The target is a bacterial protein, Toxin: MKKYVLTISEQATHDLEDIWLYIANDSPQVADKFLDFILEQCQLICSAPEIGRIRDELLPGIRSFPIKRYIVYYRVTAQSIEIIRILSGYRDIDSIF

The starting nanobody, numbered sequentially along its chain, was: QVQLQESGGGLVQPGGSLRLSCAASGFTFSSSNMYWVRQAPEKGLEWVSVITKDGNNKYYADSVKGRFTVSRDNAKNTLYLQMNSLKPEDAAQYYCAKGMPFYYYLSNAVRGQGTQVTVSS

This is the structural model for those sequences.
Amino acid sequence: MKKYVLTISEQATHDLEDIWLYIANDSPQVADKFLDFILEQCQLICSAPEIGRIRDELLPGIRSFPIKRYIVYYRVTAQSIEIIRILSGYRDIDSIF
Amino acid sequence: QVQLQESGGGLVQPGGSLRLSCAASGFTFSSSNMYWVRQAPEKGLEWVSVITKDGNNKYYADSVKGRFTVSRDNAKNTLYLQMNSLKPEDAAQYYCAKGMPFYYYLSNAVRGQGTQVTVSS
């Protein structure tokens, strides 16, 4: 039974902050609830890392997992799941990676 | 090293005003959204306000809306909180922060030592 530690990169932390601010313009309470949901889904990834689509064309070893209108990009290491980015599904991501 | 130093706290009567300052160094201040949070005795951190990196958007907790105004001077690397119509429930240690210190999974936020605000008759 392999357990992965969730880690969130500096850039993904900024992505989460931007998501919070975007929603908090309307309601800070809704923004908090949505961030809770995103982080719960990230914990799901830690329990079953293979549920994300392989995205080696973007960066070797990266996977993606959709959460509502956002896509979580993450990497699996020996003992951790590293959240790399959390981006709107409508963005052109080719220049980001 | 990221360093944040709050100042401007003190003792005021109910209805009074204070202006808090936060001097920032060790990072590109103009690239960070900045937060005010507070902590009363035996309570957790409470989010108070946030101002976006360019200063164009400002948000407040309901408990302070209409009484507090956040601002920033990116040329001076300084964050401000103007507090008017102060109430006893506003008494707390006030912190400025880079990042979101009130959200438990984002523990990489940095805050200063804080400045004490006391409201009493």
């Amino acid at each position: 039974m392999k357990k992965y530690v969730l880690t969130i990169s500096e850039q993904a932390t900024h992505d989460l902050e931007d998501i919070w601010l975007y929603i908090a313009n309307d309601s800070p309470q809704v923004a908090d609830k949505f961030l809770d949901f995103i982080l719960e889904q990230c914990q799901l990834i830690c329990s079953a890392p293979e549920i994300g689509r392989i995205r080696d064309e973007l960066l070797p070893g990266i996977r993606s997992f959709p959460i509502k209108r956002y896509i979580v990009y993450y990497r699996v290491t020996a003992q951790s799941i590293e959240i790399i980015r959390i981006l709107s599904g409508y963005r052109d991501i080719d220049s980001i990676f | 090293q990221v360093q944040l130093q709050e100042s401007g706290g003190g003792l005021v009567q109910p209805g009074g005003s204070l202006r808090l300052s936060c001097a920032a160094s060790g990072f590109t201040f103009s690239s960070s959204n900045m937060y005010w949070v507070r902590q009363a005795p035996e309570k957790g951190l409470e989010w108070v306000s946030v101002i976006t990196k360019d200063g164009n958007n400002k948000y407040y907790a309901d408990s302070v809306k209409g009484r507090f105004t956040v601002s920033r001077d990116n040329a001076k690397n300084t964050l401000y909180l103007q507090m008017n119509s102060l109430k006893p429930e506003d008494a707390a240690q006030y912190y400025c922060a880079k990042g979101m210190p009130f959200y438990y999974y984002l523990s990489n936020a940095v805050r200063g030592q804080g400045t004490q605000v006391t409201v009493s008759s």

All structures and binding outcomes here were computed predictions, and none was measured in an experiment.

## Variant 1

Changing N to D at position 33 in CDR1 and F to I at position 102 in CDR3 was predicted to be harmful. Binder N33 had hydrogen-bonded to target E17 and touched target L21, while F102 had rested on target W20. The variant could not be placed reliably. An acid beside E17 may have been repelled, and isoleucine offered W20 no aromatic face.

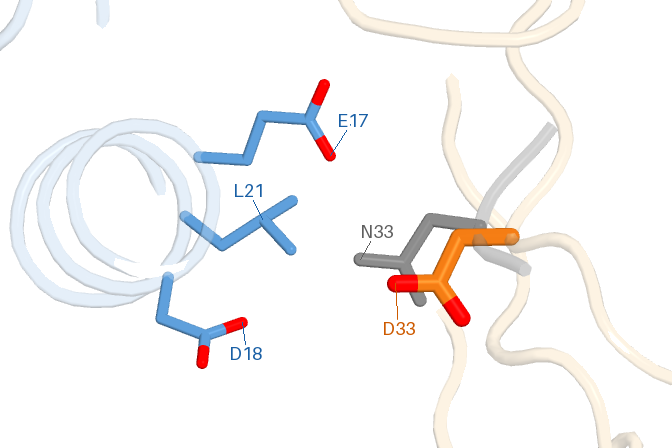
N to D at position 33, with the old side chain gray, the new one orange and target E17, D18 and L21 blue. The close-ups each come from a single predicted structure, whose polar contacts are dashed; the text counts only contacts that most of the models share.

## Variant 2

With Y to N at position 105 and L to W at position 106, predicted affinity stayed about level. These CDR3 positions lost their respective contacts with target L39 and L16. The binder shifted, and new contacts from its Y103 to target I8 and its Y104 to target D32 and L35 may have compensated. Neither edit was kept.

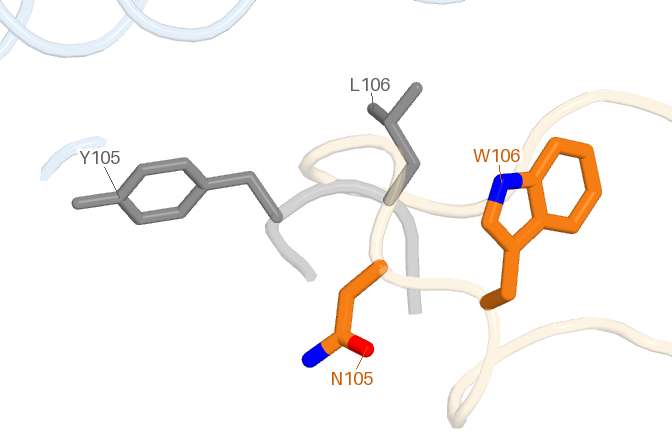
Y to N at position 105 and L to W at position 106, with the old binder laid onto the new pose and no target residue near enough to draw.

## Variant 3

The CDR3 edits Y to P at position 104 and A to G at position 109 were predicted to be harmless. Y104 had only grazed target D36, and A109, P104 and G109 made no lasting contact, so there was probably little to lose. The starting design remained the parent sequence.

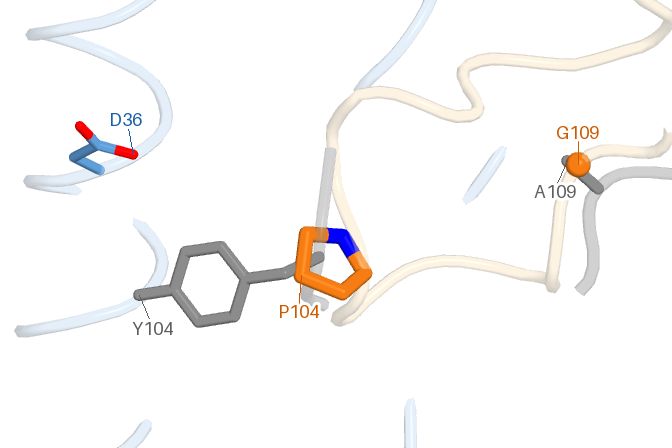
Y to P at position 104 and A to G at position 109, with target D36.

## Variant 4

Changing Y to R at position 35 in CDR1 and Y to P at position 59 in CDR2 was expected to reduce affinity. Y35 had hydrogen-bonded to target E17, and Y59 to target N25 while lying against L21. No dependable pose emerged, but proline could hardly have replaced tyrosine's reach or hydroxyl group.

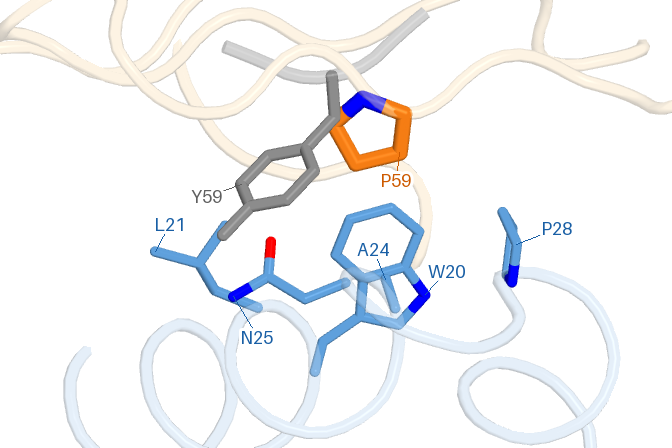
Y to P at position 59, with target W20, L21, A24, N25 and P28.

## Variant 5

Predicted affinity fell with Y to H at position 35 and V to W at position 50, and the binding geometry was uncertain. The shorter histidine may have missed Y35's bond to target E17, or tryptophan may have crowded the spot where V50, in CDR2, had met target L21.

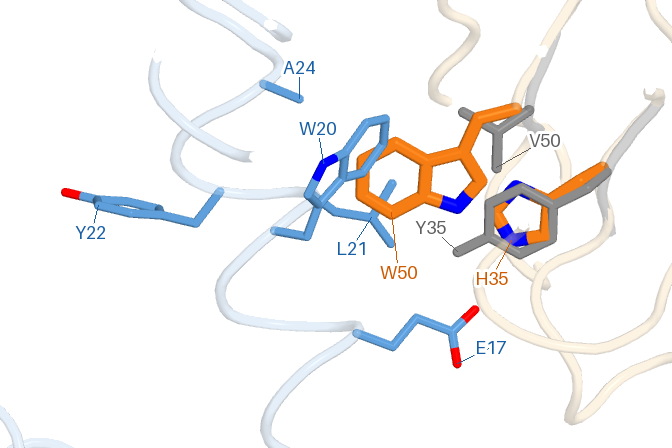
V to W at position 50 and Y to H at position 35, laid onto the earlier pose, with target E17, W20, L21, Y22 and A24.

## Variant 6

Combining N to F at position 33 with N to Y at position 108 was computed to be unfavorable. Phenylalanine could not supply N33's hydrogen bond to target E17, whereas N108, in CDR3, had only brushed target T13. Without a reliable pose, either added ring could have been responsible.

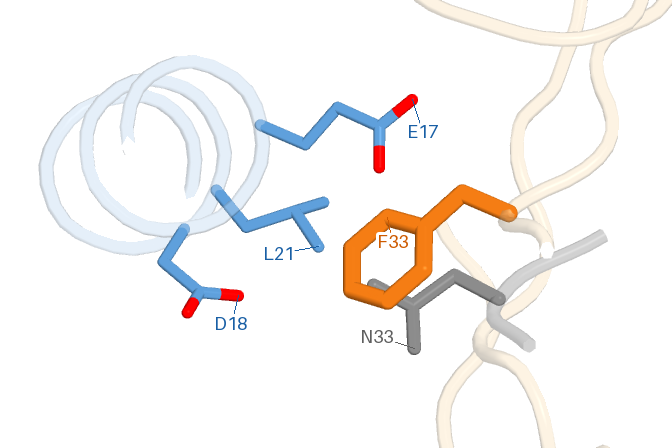
N to F at position 33, with target E17, D18 and L21.

## Variant 7

Changing F to W at position 102 and Y to K at position 105 was expected to enhance affinity. W102 preserved the contact with target W20 and added a hydrogen bond to target D32, something an indole NH allows and phenylalanine does not. K105 exchanged tyrosine's contact with target L39 for a salt bridge to target D36. Engaging these acids apparently outweighed losses elsewhere, including binder N33's bond to target E17. This became the parent sequence.

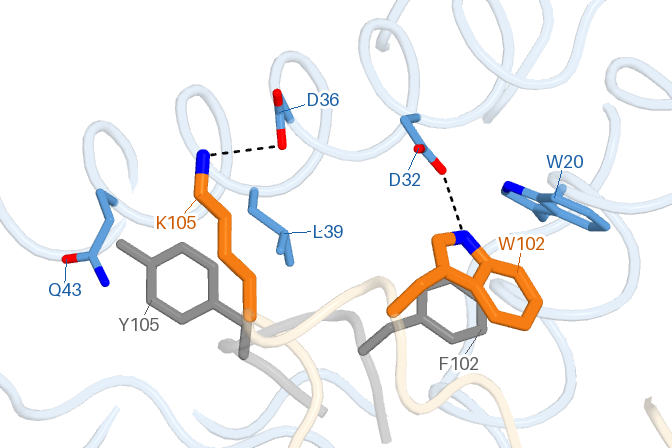
Y to K at position 105 and F to W at position 102, with target W20, D32, D36, L39 and Q43.

## Variant 8

With W to F at position 102 and K to G at position 105, predicted affinity fell sharply and no trustworthy pose remained. The groups bonding to target D32 and D36 were gone. Only G105 distinguished this variant from the starting design, suggesting that the loop benefited from a side chain there.

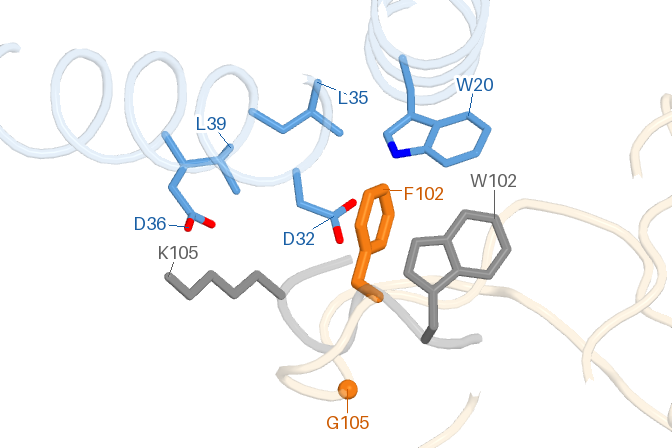
W to F at position 102 and K to G at position 105, laid onto the earlier pose, with target W20, D32, L35, D36 and L39.

## Variant 9

The edits N to F at position 33 and Y to M at position 103 were predicted to be very harmful. N33 had by now only skimmed the target, but Y103 had lain across target D32, L35, D36 and L39, hydrogen-bonding to D36 and the helix backbone. Methionine lacks that ring and hydroxyl, though with the pose unresolved, F33 may have shared the blame.

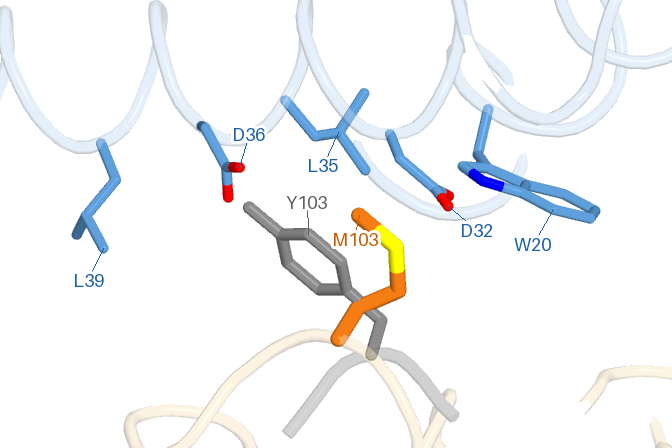
Y to M at position 103, with target W20, D32, L35, D36 and L39.

## Variant 10

A variant with V to I at position 50 and K to M at position 105 was expected to be a weaker binder. The pose moved, and I50 met target W20 instead of L21. Uncharged M105 lost the salt bridge to target D36, and the hydrogen bonds from binder Y35 to target E17 and binder W102 to target D32 also disappeared. New bonds from binder N33 and W47 apparently fell short of compensating.

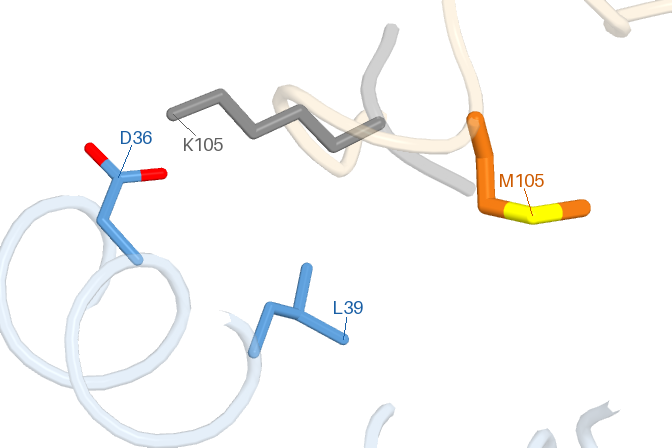
K to M at position 105, with target D36 and L39.

## Variant 11

Changing M to I at position 100 and N to H at position 108 was computed to be strongly unfavorable. M100, in CDR3, had nestled against target E17 and W20, while N108 had touched target T13 and hydrogen-bonded to E17. Branched isoleucine may have fitted less well than flexible methionine, but there was no credible pose to check.

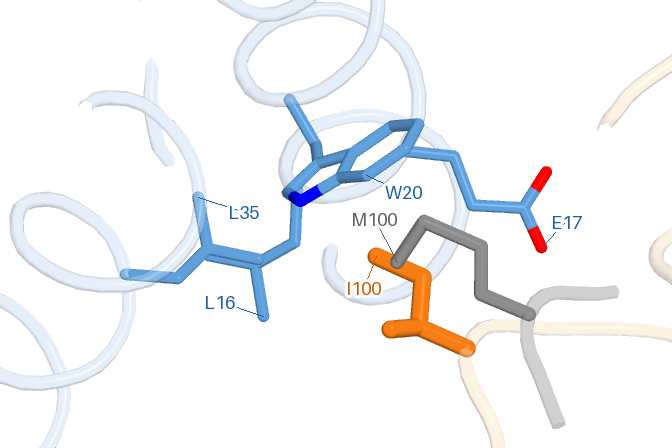
M to I at position 100, with target L16, E17, W20 and L35.

## Variant 12

With N to M at position 33 and Y to P at position 104, predicted affinity rose. Where N33 had scarcely reached target D18 and L21, the longer, nonpolar M33 settled against E17 and L21. That packing plausibly helped, although proline, without any steady target contact, may have stiffened CDR3 usefully. Both edits entered the parent sequence.

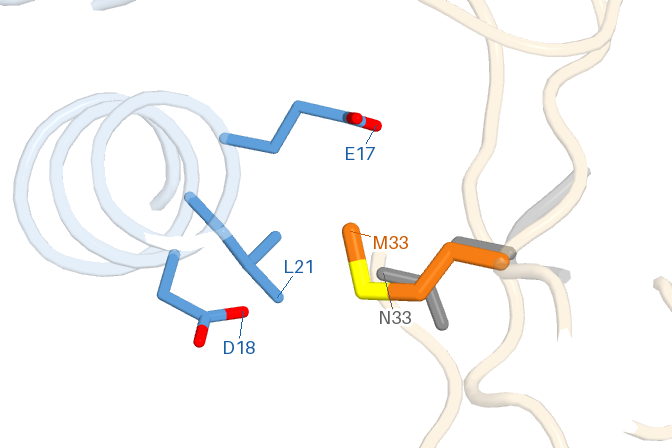
N to M at position 33, with target E17, D18 and L21.

## Variant 13

Changing M to N at position 33 and N to F at position 108 was expected to reduce affinity. Close packing on target E17 and L21 dwindled to a light touch, while F108 met target T13 as asparagine had. This pointed toward the loss of methionine, without ruling out a cost from F108.

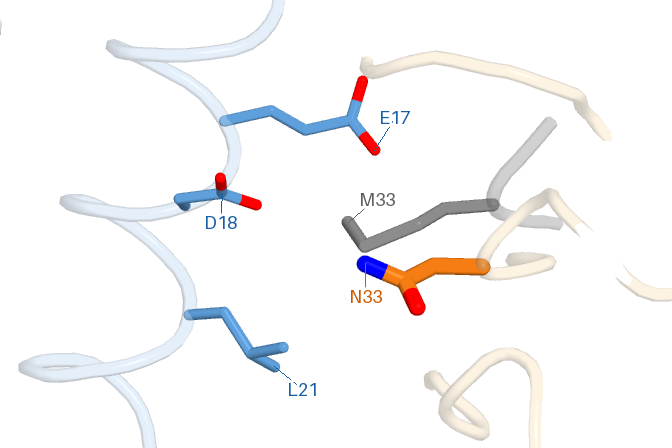
M to N at position 33, with target E17, D18 and L21.

## Variant 14

The edits Y to L at position 59 and Y to K at position 103 were predicted to be helpful. L59 retained target L21 and N25 and added A24. K103 gave up target L39 but still lay along D32 and L35, bonded to the D32 backbone and took over the D36 salt bridge from binder K105. Lysine's hydrocarbon stem and charged tip seemed suited to this mixed surface. Binder M100 also gained target L16 and L35, and the variant became the parent sequence.

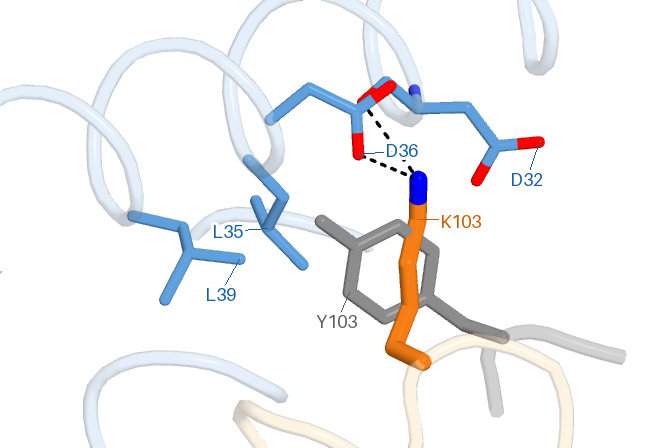
Y to K at position 103, with target D32, L35, D36 and L39.

## Variant 15

Changing M to N at position 33 and L to Y at position 59 left predicted affinity essentially unchanged. N33 traded methionine's packing for a hydrogen bond to target E17, and Y59 kept target L21 and N25 but lost A24. This tolerance hinted that K103 mattered more than L59 in the preceding gain. The parent sequence was retained.

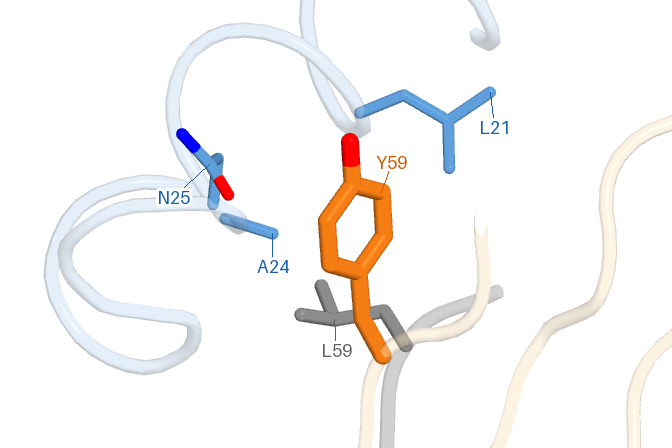
L to Y at position 59, with target L21, A24 and N25.

## Variant 16

A variant with M to N at position 33 and W to G at position 102 was expected to be a much weaker binder. N33 again bonded to target E17, but glycine lost tryptophan's hold on target W20 and D32. Because variant 15 had tolerated N33, removing W102 was the likelier cause.

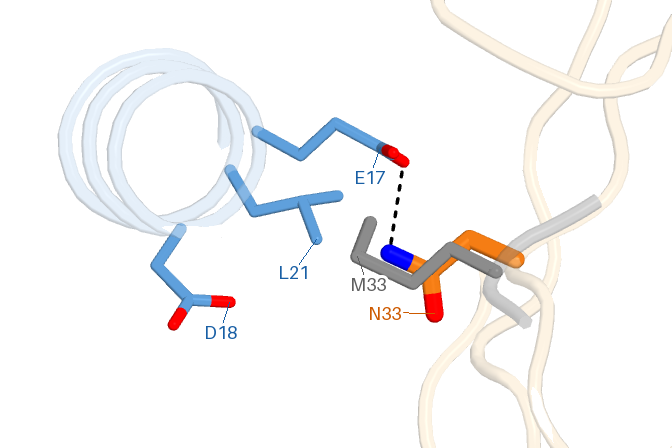
M to N at position 33, with target E17, D18 and L21.

## Variant 17

With L to G at position 59 and G to Y at position 99, predicted affinity fell steeply, and the complex could not be modelled with confidence. Glycine removed the side chain that had covered target L21, A24 and N25. Tyrosine may also have lacked room in CDR3 where G99 had just reached target E17.

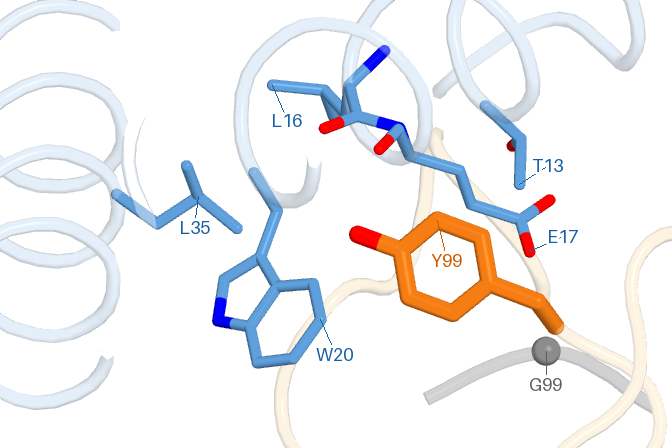
G to Y at position 99, laid onto the earlier pose, with target T13, L16, E17, W20 and L35.

## What the predictions favored

Variant 14 was the best overall, with a confidently modelled interface and much better predicted binding than the start. It carried the new residues M33, L59, W102, K103, P104 and K105: QVQLQESGGGLVQPGGSLRLSCAASGFTFSSSMMYWVRQAPEKGLEWVSVITKDGNNKLYADSVKGRFTVSRDNAKNTLYLQMNSLKPEDAAQYYCAKGMPWKPKLSNAVRGQGTQVTVSS

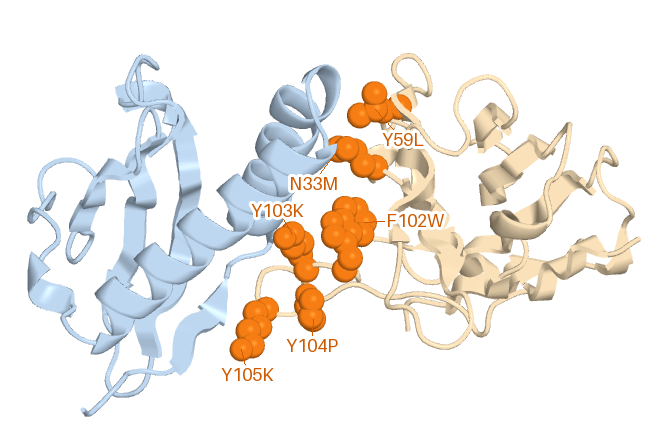
The final complex, with the target pale blue, the binder pale orange and side chains that differ from the start as orange spheres.

The predictions favored a binder that covered the nonpolar faces of the target's helices. Binder W47 in the framework, V50, M100 and W102 gathered around target W20, while binder L106 met target I8, L16, L35 and L39. Binder K105 also ended against L39. Position 59 accepted leucine or tyrosine, and position 33 accepted methionine or, when it bonded to target E17, asparagine.

They also favored hydrogen-bond donors and positive charges facing the target's acids: binder Y35 at E17, W102 at D32, K98 at E10, and a CDR3 lysine, finally K103, at D36.

They disfavored variants with glycine at binder positions 59, 102 or 105, proline at 59, aspartate or phenylalanine at 33, large rings at 50, 99 or 108, or replacements for Y35 or M100. Because the edits came in pairs, each of these single-position preferences remained an inference.